# Side-chain swaps in a minibinder against a Lachnospiraceae chloramphenicol phosphotransferase-like protein

Target sequence: MEKGQIIWLNGVSSSGKSSLTQELQKIFPVPYFCIGQDTFTDIIAPCESGYFNGIDGDSLWYMAVDAMYHTIRTYSDMGLNVIVDHVVLNQEDGKEQNLFNSCRDTLKNYPLTFVKVICSLEELKRREVSRGDRDIGNAEWQVKQGLYPLDGYDVVVDTNKMSLQECAQKIYKTFK

Starting minibinder, 79 residues: MMRFIFKFFRRYAEKYGGEEAIKYFLPLVEDEDLEAFALMALGHAEDDEEVERYERVLRENIGDDEIVDAAVEEFKERL

Predicted starting complex, target first:
Amino acid sequence: MEKGQIIWLNGVSSSGKSSLTQELQKIFPVPYFCIGQDTFTDIIAPCESGYFNGIDGDSLWYMAVDAMYHTIRTYSDMGLNVIVDHVVLNQEDGKEQNLFNSCRDTLKNYPLTFVKVICSLEELKRREVSRGDRDIGNAEWQVKQGLYPLDGYDVVVDTNKMSLQECAQKIYKTFK
Amino acid sequence: MMRFIFKFFRRYAEKYGGEEAIKYFLPLVEDEDLEAFALMALGHAEDDEEVERYERVLRENIGDDEIVDAAVEEFKERL
């Protein structure tokens, strides 16, 4: 059975991945499912007796990311095309990198297009304020950690220097 | 931890208050991330009075005023 295409967007918070996903969906001649990290982490339901008072929130966050990774493989195995909206960081303890690397090892024979989405720090800071997003400082913190991996991308797009349509076309040309 | 804190600080603050959210999450923050945490917390303030209150709580609980000074300066620059 033919595997579904995986277009993996890796970029920091506020770099434009959600809007870029919408542009990609407009230009592809077949439907693509959008799978985002937030979909999986947003459904972590806090409760007064556990989530905030004794359960390691960091562990729950990584479990949600791992669930997303399983979901990506499942969709591709079913022949479903996916765009992945993700942030993988080069954090000190290595946990994020190890989880991501484990996922990539399982995807070696999958049709994967790996995209780096960049944007200048100055523009990221401006977007955090102008959008009314209360996560001020998140993009800068992520930039300080650094995107993981450093290289190995099929294509790099800059949402500050290029329009979303230009970014999507560049990805599409790489994909074919 | 910061990935989790950036995601859920607002939910905690909406339920228990911003000052309580600062006190709750701060012990979980590594020293290298304290300035980023302080900046994020100030960014959740809805007016100047909350900024002052959150700044006070941050100074009372972060033992290094230089960290809070840097976060306040950056916060004001972004406004």

The site on this chloramphenicol phosphotransferase-like protein combined aromatic residues (F52, W61, W141), an acidic patch (D38, D42) and a loop running through R134 and I136, with K125 and E140 on neighbouring helices. The binder met it mainly with helices 1, 3 and 5. All structures and binding effects here were computed rather than measured, so they may be mistaken.

Each candidate was compared with the parent sequence, meaning the best design up to that point.

## R3V+M40I

The R3V+M40I candidate was expected to bind less avidly than the parent sequence. In helix 1, R3 had lain against the target's W61, L89 and W141, hydrogen-bonded to the V87 backbone and formed a salt bridge with E96. Valine kept only the tryptophan contacts. Position 40 in helix 3 merely grazed the target either way. Binder Y24 and E46 also lost polar contacts, and neither swap could be blamed individually.

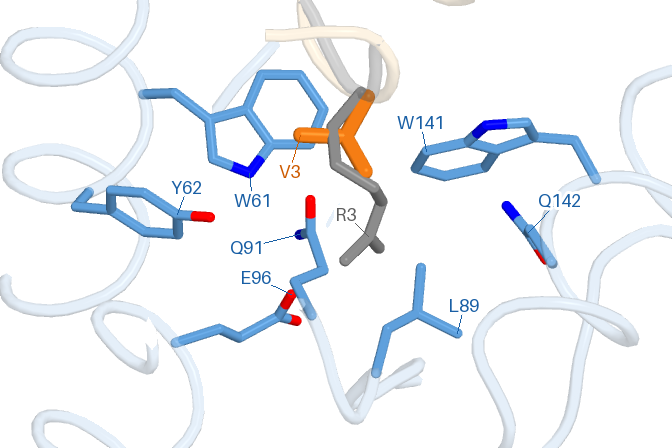
R3V near the target's W61, L89, E96 and W141, with the old side chain gray, the new one orange and target residues blue. Each close-up shows one of several predicted models, with close polar atoms joined by dashes; the text counts only contacts that most of the models share.

## E32K

E32K was predicted to enhance affinity. The helix 3 glutamate had sat close to the target's E92, whereas lysine rested against that residue. Removing a repulsion between two negative charges was the likely benefit. E32K was carried forward.

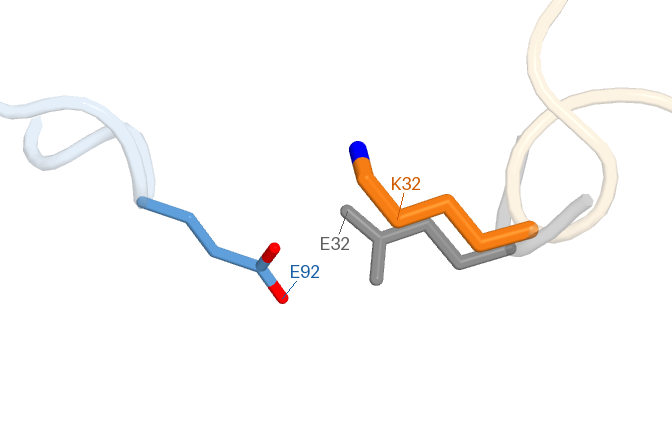
E32K beside the target's E92.

## F4H

For modelled binding, F4H was about neutral. The helix 1 phenylalanine had touched the target's G57. Histidine kept that contact, reached W61 and hydrogen-bonded to D58, while binder K7 lost its W61 contact. The new bond may only have repaid the cost of taking a polar ring out of water. F4 stayed.

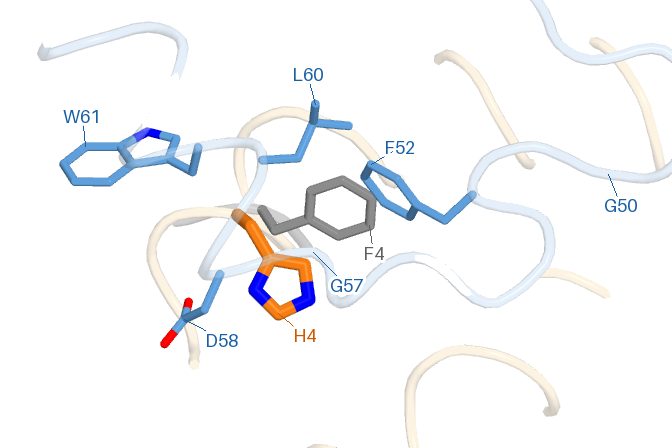
F4H with the target's G57, D58 and W61.

## K15E

The computed verdict on K15E was no real change. Reversing this helix 1 charge broke a salt bridge to the target's E48 and left the glutamate without a lasting partner, while binder F8 picked up the target's F52. The bridge was apparently dispensable, and the swap was not kept.

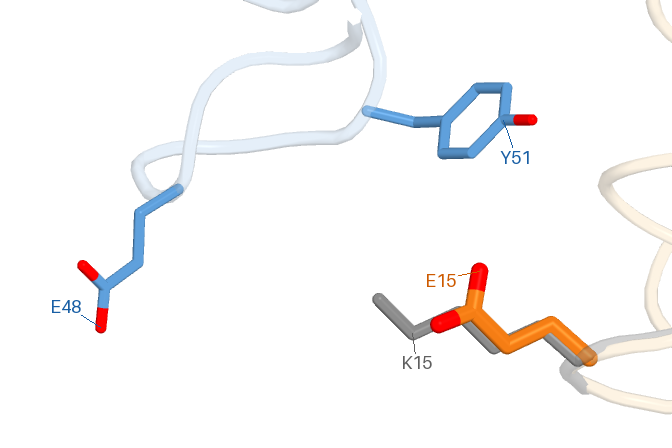
K15E near the target's E48 and Y51.

## E74G

E74G was predicted to strengthen binding. In helix 5, E74 had formed a salt bridge with the target's K125 but also sat near the like-charged E140. Glycine made no stable contact, and binder R78 let go of the target's E128 and I136. Relief from repulsion may have outweighed those losses, though the contacts alone did not explain the gain. E74G joined the parent sequence.

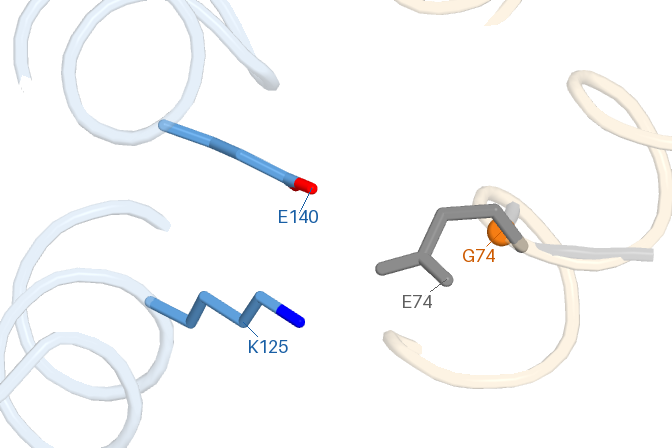
E74G with the target's K125 and E140.

## K15E+R78F

Carrying K15E+R78F, the binder was expected to attach less firmly. Position 15 again lost its bridge to the target's E48. In helix 5, R78 had leaned on the target's K125 and V129 and paired with E140, despite sharing K125's charge. Phenylalanine kept the packing and added I136 but offered E140 no partner. Since K15E had been neutral on an earlier parent sequence, suspicion fell on R78F. Both were dropped.

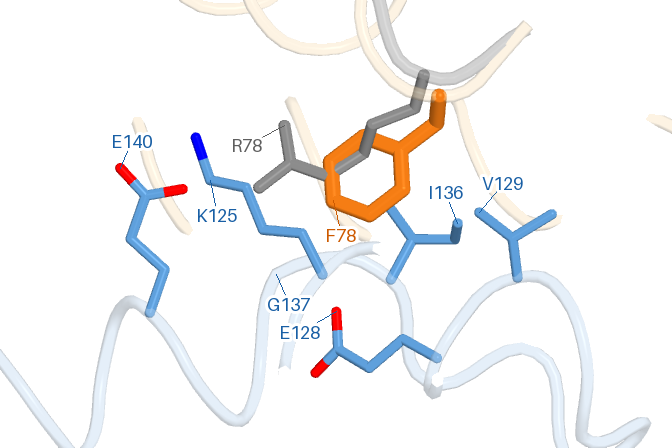
R78F among the target's K125, V129, I136 and E140.

## G43N

The G43N candidate was predicted to bind far less avidly. The helix 3 glycine had only brushed the target's I136. Asparagine pressed against it, and binder L39 lost its contact with the target's G137. A polar amide probably crowded a hydrophobic spot where the helix needed to approach closely, so G43 stayed.

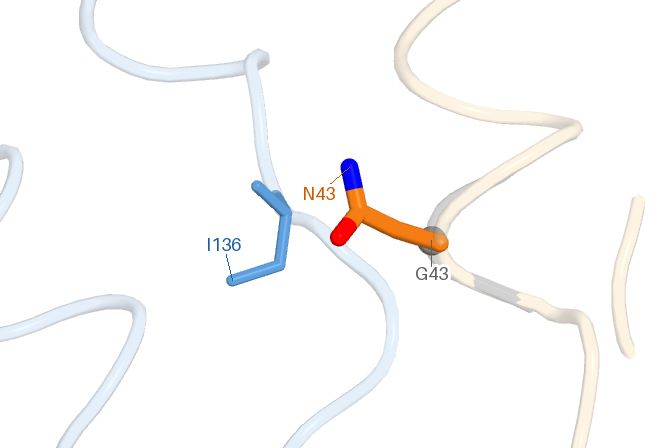
G43N beside the target's I136.

## R3S+R78Y

R3S+R78Y was predicted to raise affinity. Serine gave up all of R3's contacts except the target's W61, which binder F4 now touched too. Tyrosine lay against the target's K125, V129 and I136, as phenylalanine had, and also hydrogen-bonded to E140. It plausibly suited this patch by keeping a polar link without placing a positive charge beside K125.

Neither swap was tried alone, so they shared the credit, but R3's many contacts were evidently not essential. Both were carried forward.

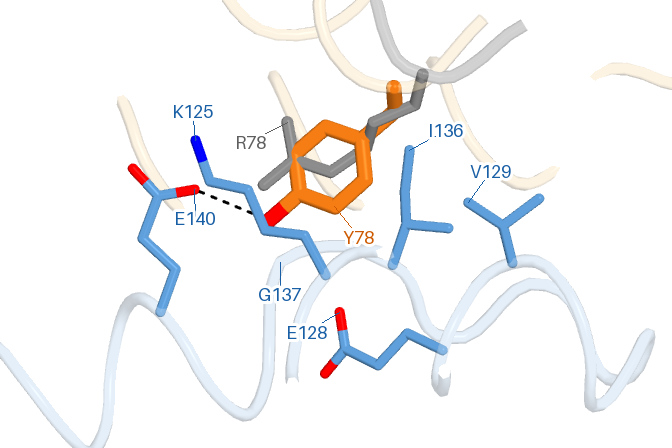
R78Y among the target's K125, V129, I136 and E140.

## R10G+V29A

As far as predicted binding went, R10G+V29A made little difference. Glycine erased helix 1 contacts with the target's R134, including hydrogen bonds to the D133 and R134 backbone. Loop position 29 had no persistent contact either way. New contacts from binder Y12 and Y24 to the target's C47 and N53, respectively, may have compensated. The parent sequence stood.

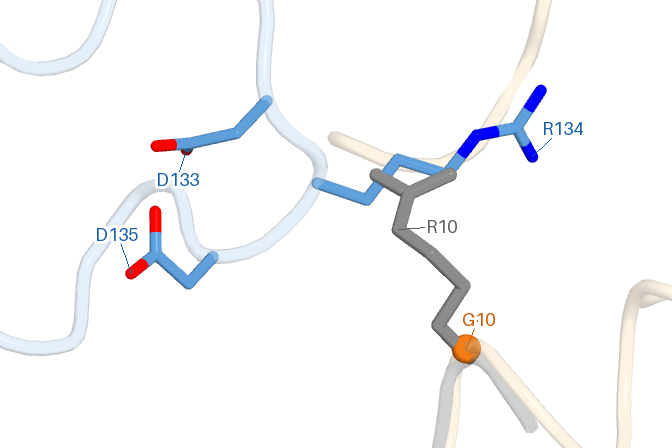
R10G near the target's D133, R134 and D135.

## Y16D

Y16D came out roughly even in the calculations. The helix 1 tyrosine had skimmed the target's Y51, and aspartate skimmed S49 instead. This position seemed too peripheral for size or charge to matter much, and Y16 was retained.

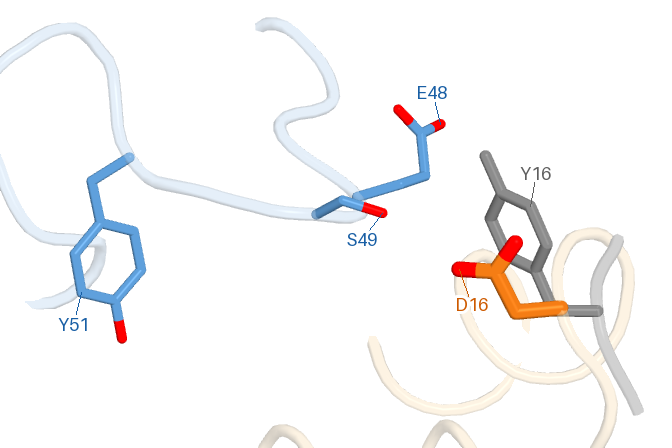
Y16D near the target's S49 and Y51.

## M2I+S3D

M2I+S3D was predicted to weaken binding sharply. Isoleucine preserved M2's contact with the target's W141. Aspartate kept W61 and added W141 and a hydrogen bond to Q91, but brought a negative charge near E96. Binder F6 also came off the target's W141. Repulsion and disturbed aromatic packing were plausible causes, though the two swaps could not be separated. Both were discarded.

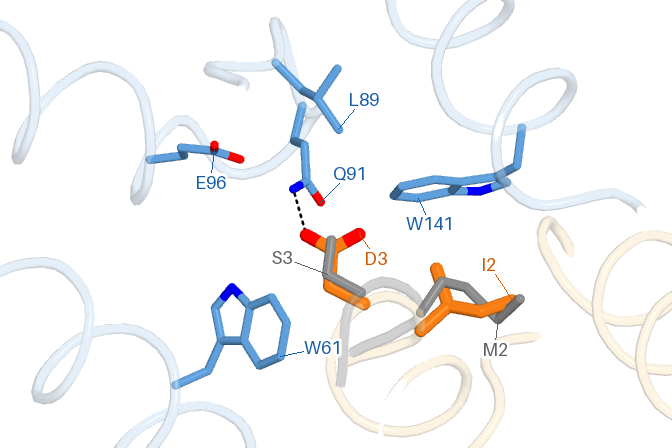
M2I+S3D with the target's W61, Q91, E96 and W141.

## Y78G

With Y78G, the binder was expected to hold on much less firmly. Glycine gave up the packing on the target's K125 and I136 and the hydrogen bond to E140, leaving a faint touch on V129. This single swap supported the idea that the tyrosine anchored helix 5, although glycine might also have loosened the helix itself. Y78 stayed.

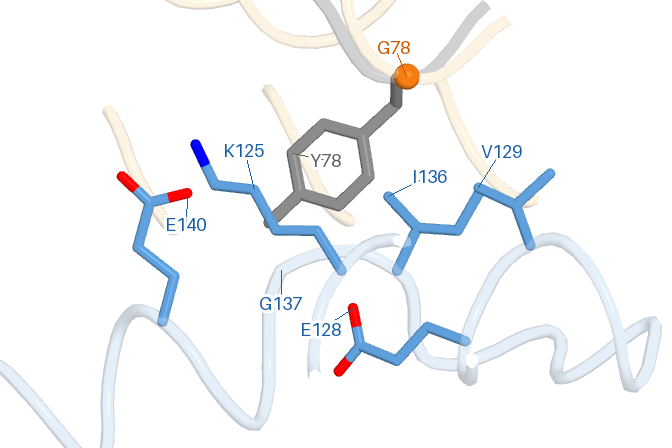
Y78G with the target's K125, V129, I136 and E140.

## F4Y

The F4Y candidate was expected to bind about as well as the parent sequence. By now F4 lay against the target's F52, G57 and W61. Tyrosine kept G57 and traded the two aromatics for C47, whose backbone also gained a hydrogen bond from binder Y24. The ring seemed able to shift at little cost, but the swap was not adopted.

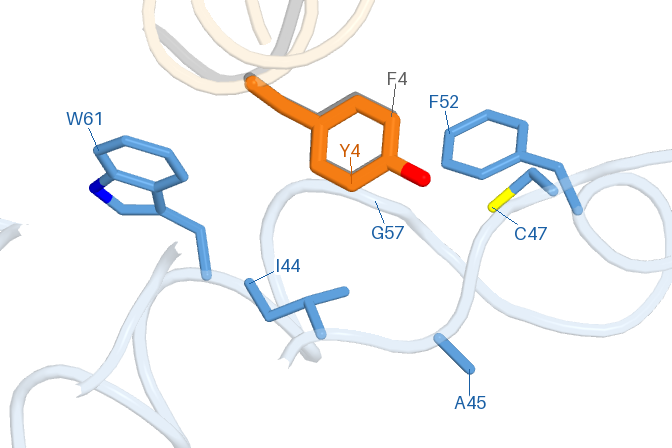
F4Y among the target's C47, F52, G57 and W61.

## M2K+F4Y

M2K+F4Y was predicted to reduce affinity. Lysine left the target's W141 for a salt bridge with D58, while tyrosine touched G57, D58 and W61. Binder M1 moved onto W141 and lost its backbone hydrogen bond to D58, and binder K7 lost its bond to the target's T41. With F4Y neutral alone, M2K was the likelier cause, perhaps because it rearranged the start of helix 1. The pair was dropped.

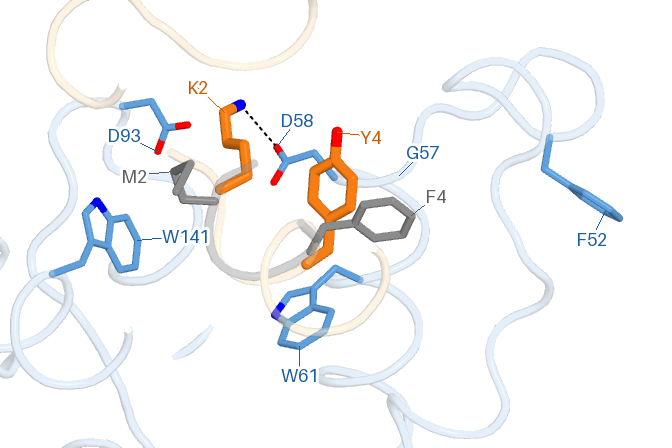
M2K+F4Y with the target's G57, D58, W61 and W141.

## A36L

For modelled binding, A36L was strongly detrimental. The helix 3 alanine had fitted against the target's W141. Leucine touched both W141 and G137, but binder F6 and D33 lost their hold on W141, and binder K32 left the target's E92. The bulkier side chain probably wedged a snug interface apart, so A36 stayed.

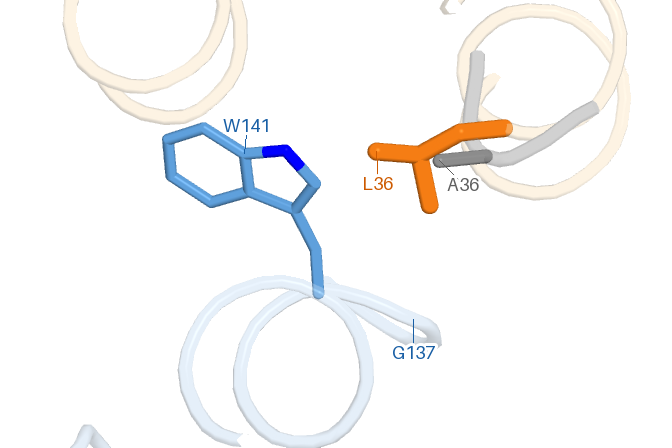
A36L beside the target's G137 and W141.

## F8H+A45V

The computed verdict on F8H+A45V was a loss. In helix 1, F8 had covered the target's I44 and F52. Histidine kept only I44, and binder K7 lost its hydrogen bond to the target's T41. Loop position 45 made no lasting contact in either form. A smaller, more polar ring may have suited this greasy patch poorly, though an indirect effect of A45V remained possible. Neither was kept.

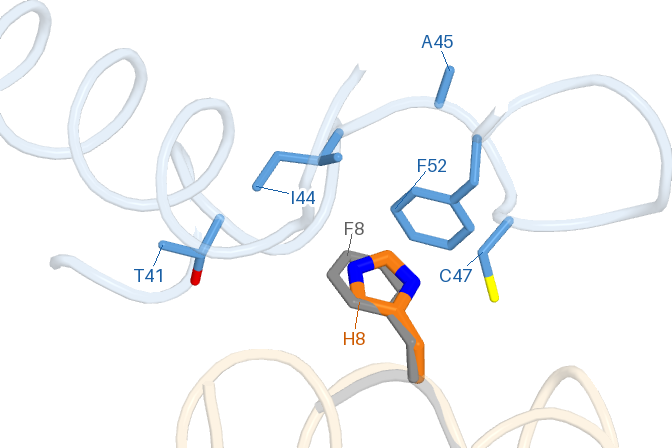
F8H near the target's T41, I44 and F52.

## D33S

D33S was predicted to weaken binding. The helix 3 aspartate had hydrogen-bonded to the target's W141, presumably through the indole NH. The shorter serine hardly reached that residue. A new salt bridge between binder K32 and the target's E92 apparently did not make up the difference, and D33 was retained.

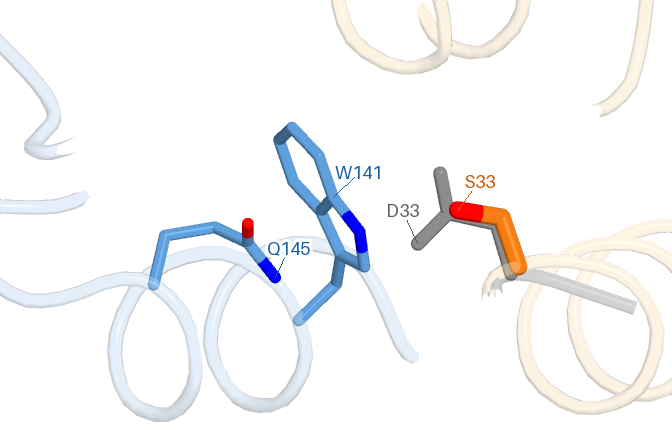
D33S near the target's W141 and Q145.

## F4M

Carrying F4M, the binder was expected to attach about as firmly as before. Methionine reproduced phenylalanine's contacts with the target's F52, G57 and W61, though binder M1 slipped off G57. Together with histidine and tyrosine, it suggested that this spot accepted various sizeable side chains. The parent sequence was unchanged.

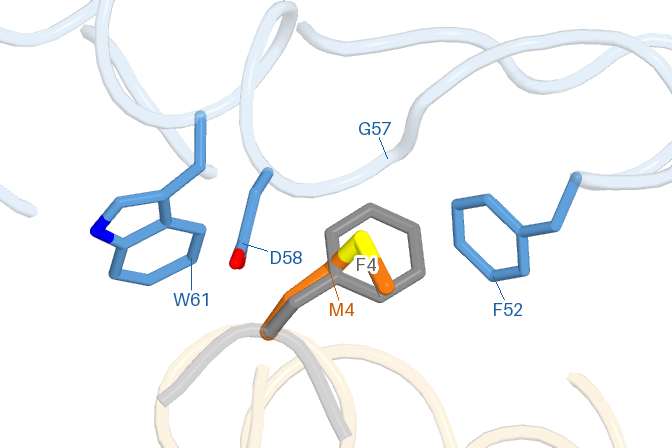
F4M among the target's F52, G57 and W61.

## The resulting design

The best design was the R3S+R78Y candidate, which carried R3S+E32K+E74G+R78Y relative to the start. It was predicted to bind far better than the starting minibinder, and its interface was modelled with confidence.

Its sequence: MMSFIFKFFRRYAEKYGGEEAIKYFLPLVEDKDLEAFALMALGHAEDDEEVERYERVLRENIGDDEIVDAAVEGFKEYL

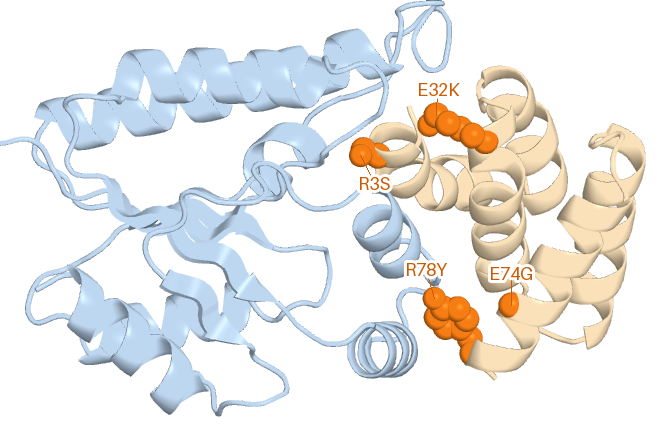
The whole final complex, with the target pale blue, the binder pale orange and side chains that differ from the start as orange spheres.

## What this target wants from a binder

The predictions favored close packing around the target's W141, supplied by a hydrophobic residue at binder position 2, the F6 ring, a small A36 and a hydrogen-bond acceptor at D33. Along the target's I136 and G137, they favored glycine at binder position 43. At 78 they favored tyrosine, whose ring covered the target's K125, V129 and I136 while its hydroxyl reached E140.

In helix 1, the models kept F8 on the target's I44 and F52, K7 paired with D38 and D42, and R11 bonded to the backbone of D42 and I44, although K7 and R11 were never swapped. Binder positions 4, 15 and 16 looked tolerant, as did 10 and 29 when changed together. Serine served at position 3 alongside Y78.

The predictions argued against acidic side chains facing the target's own acids, as at binder positions 32 and 74 and probably 3. They also disfavored extra bulk at 36 or 43, shortening D33 and stripping the side chain from 78. An added contact or salt bridge was no guarantee of better predicted binding, especially when neighbouring residues lost their partners.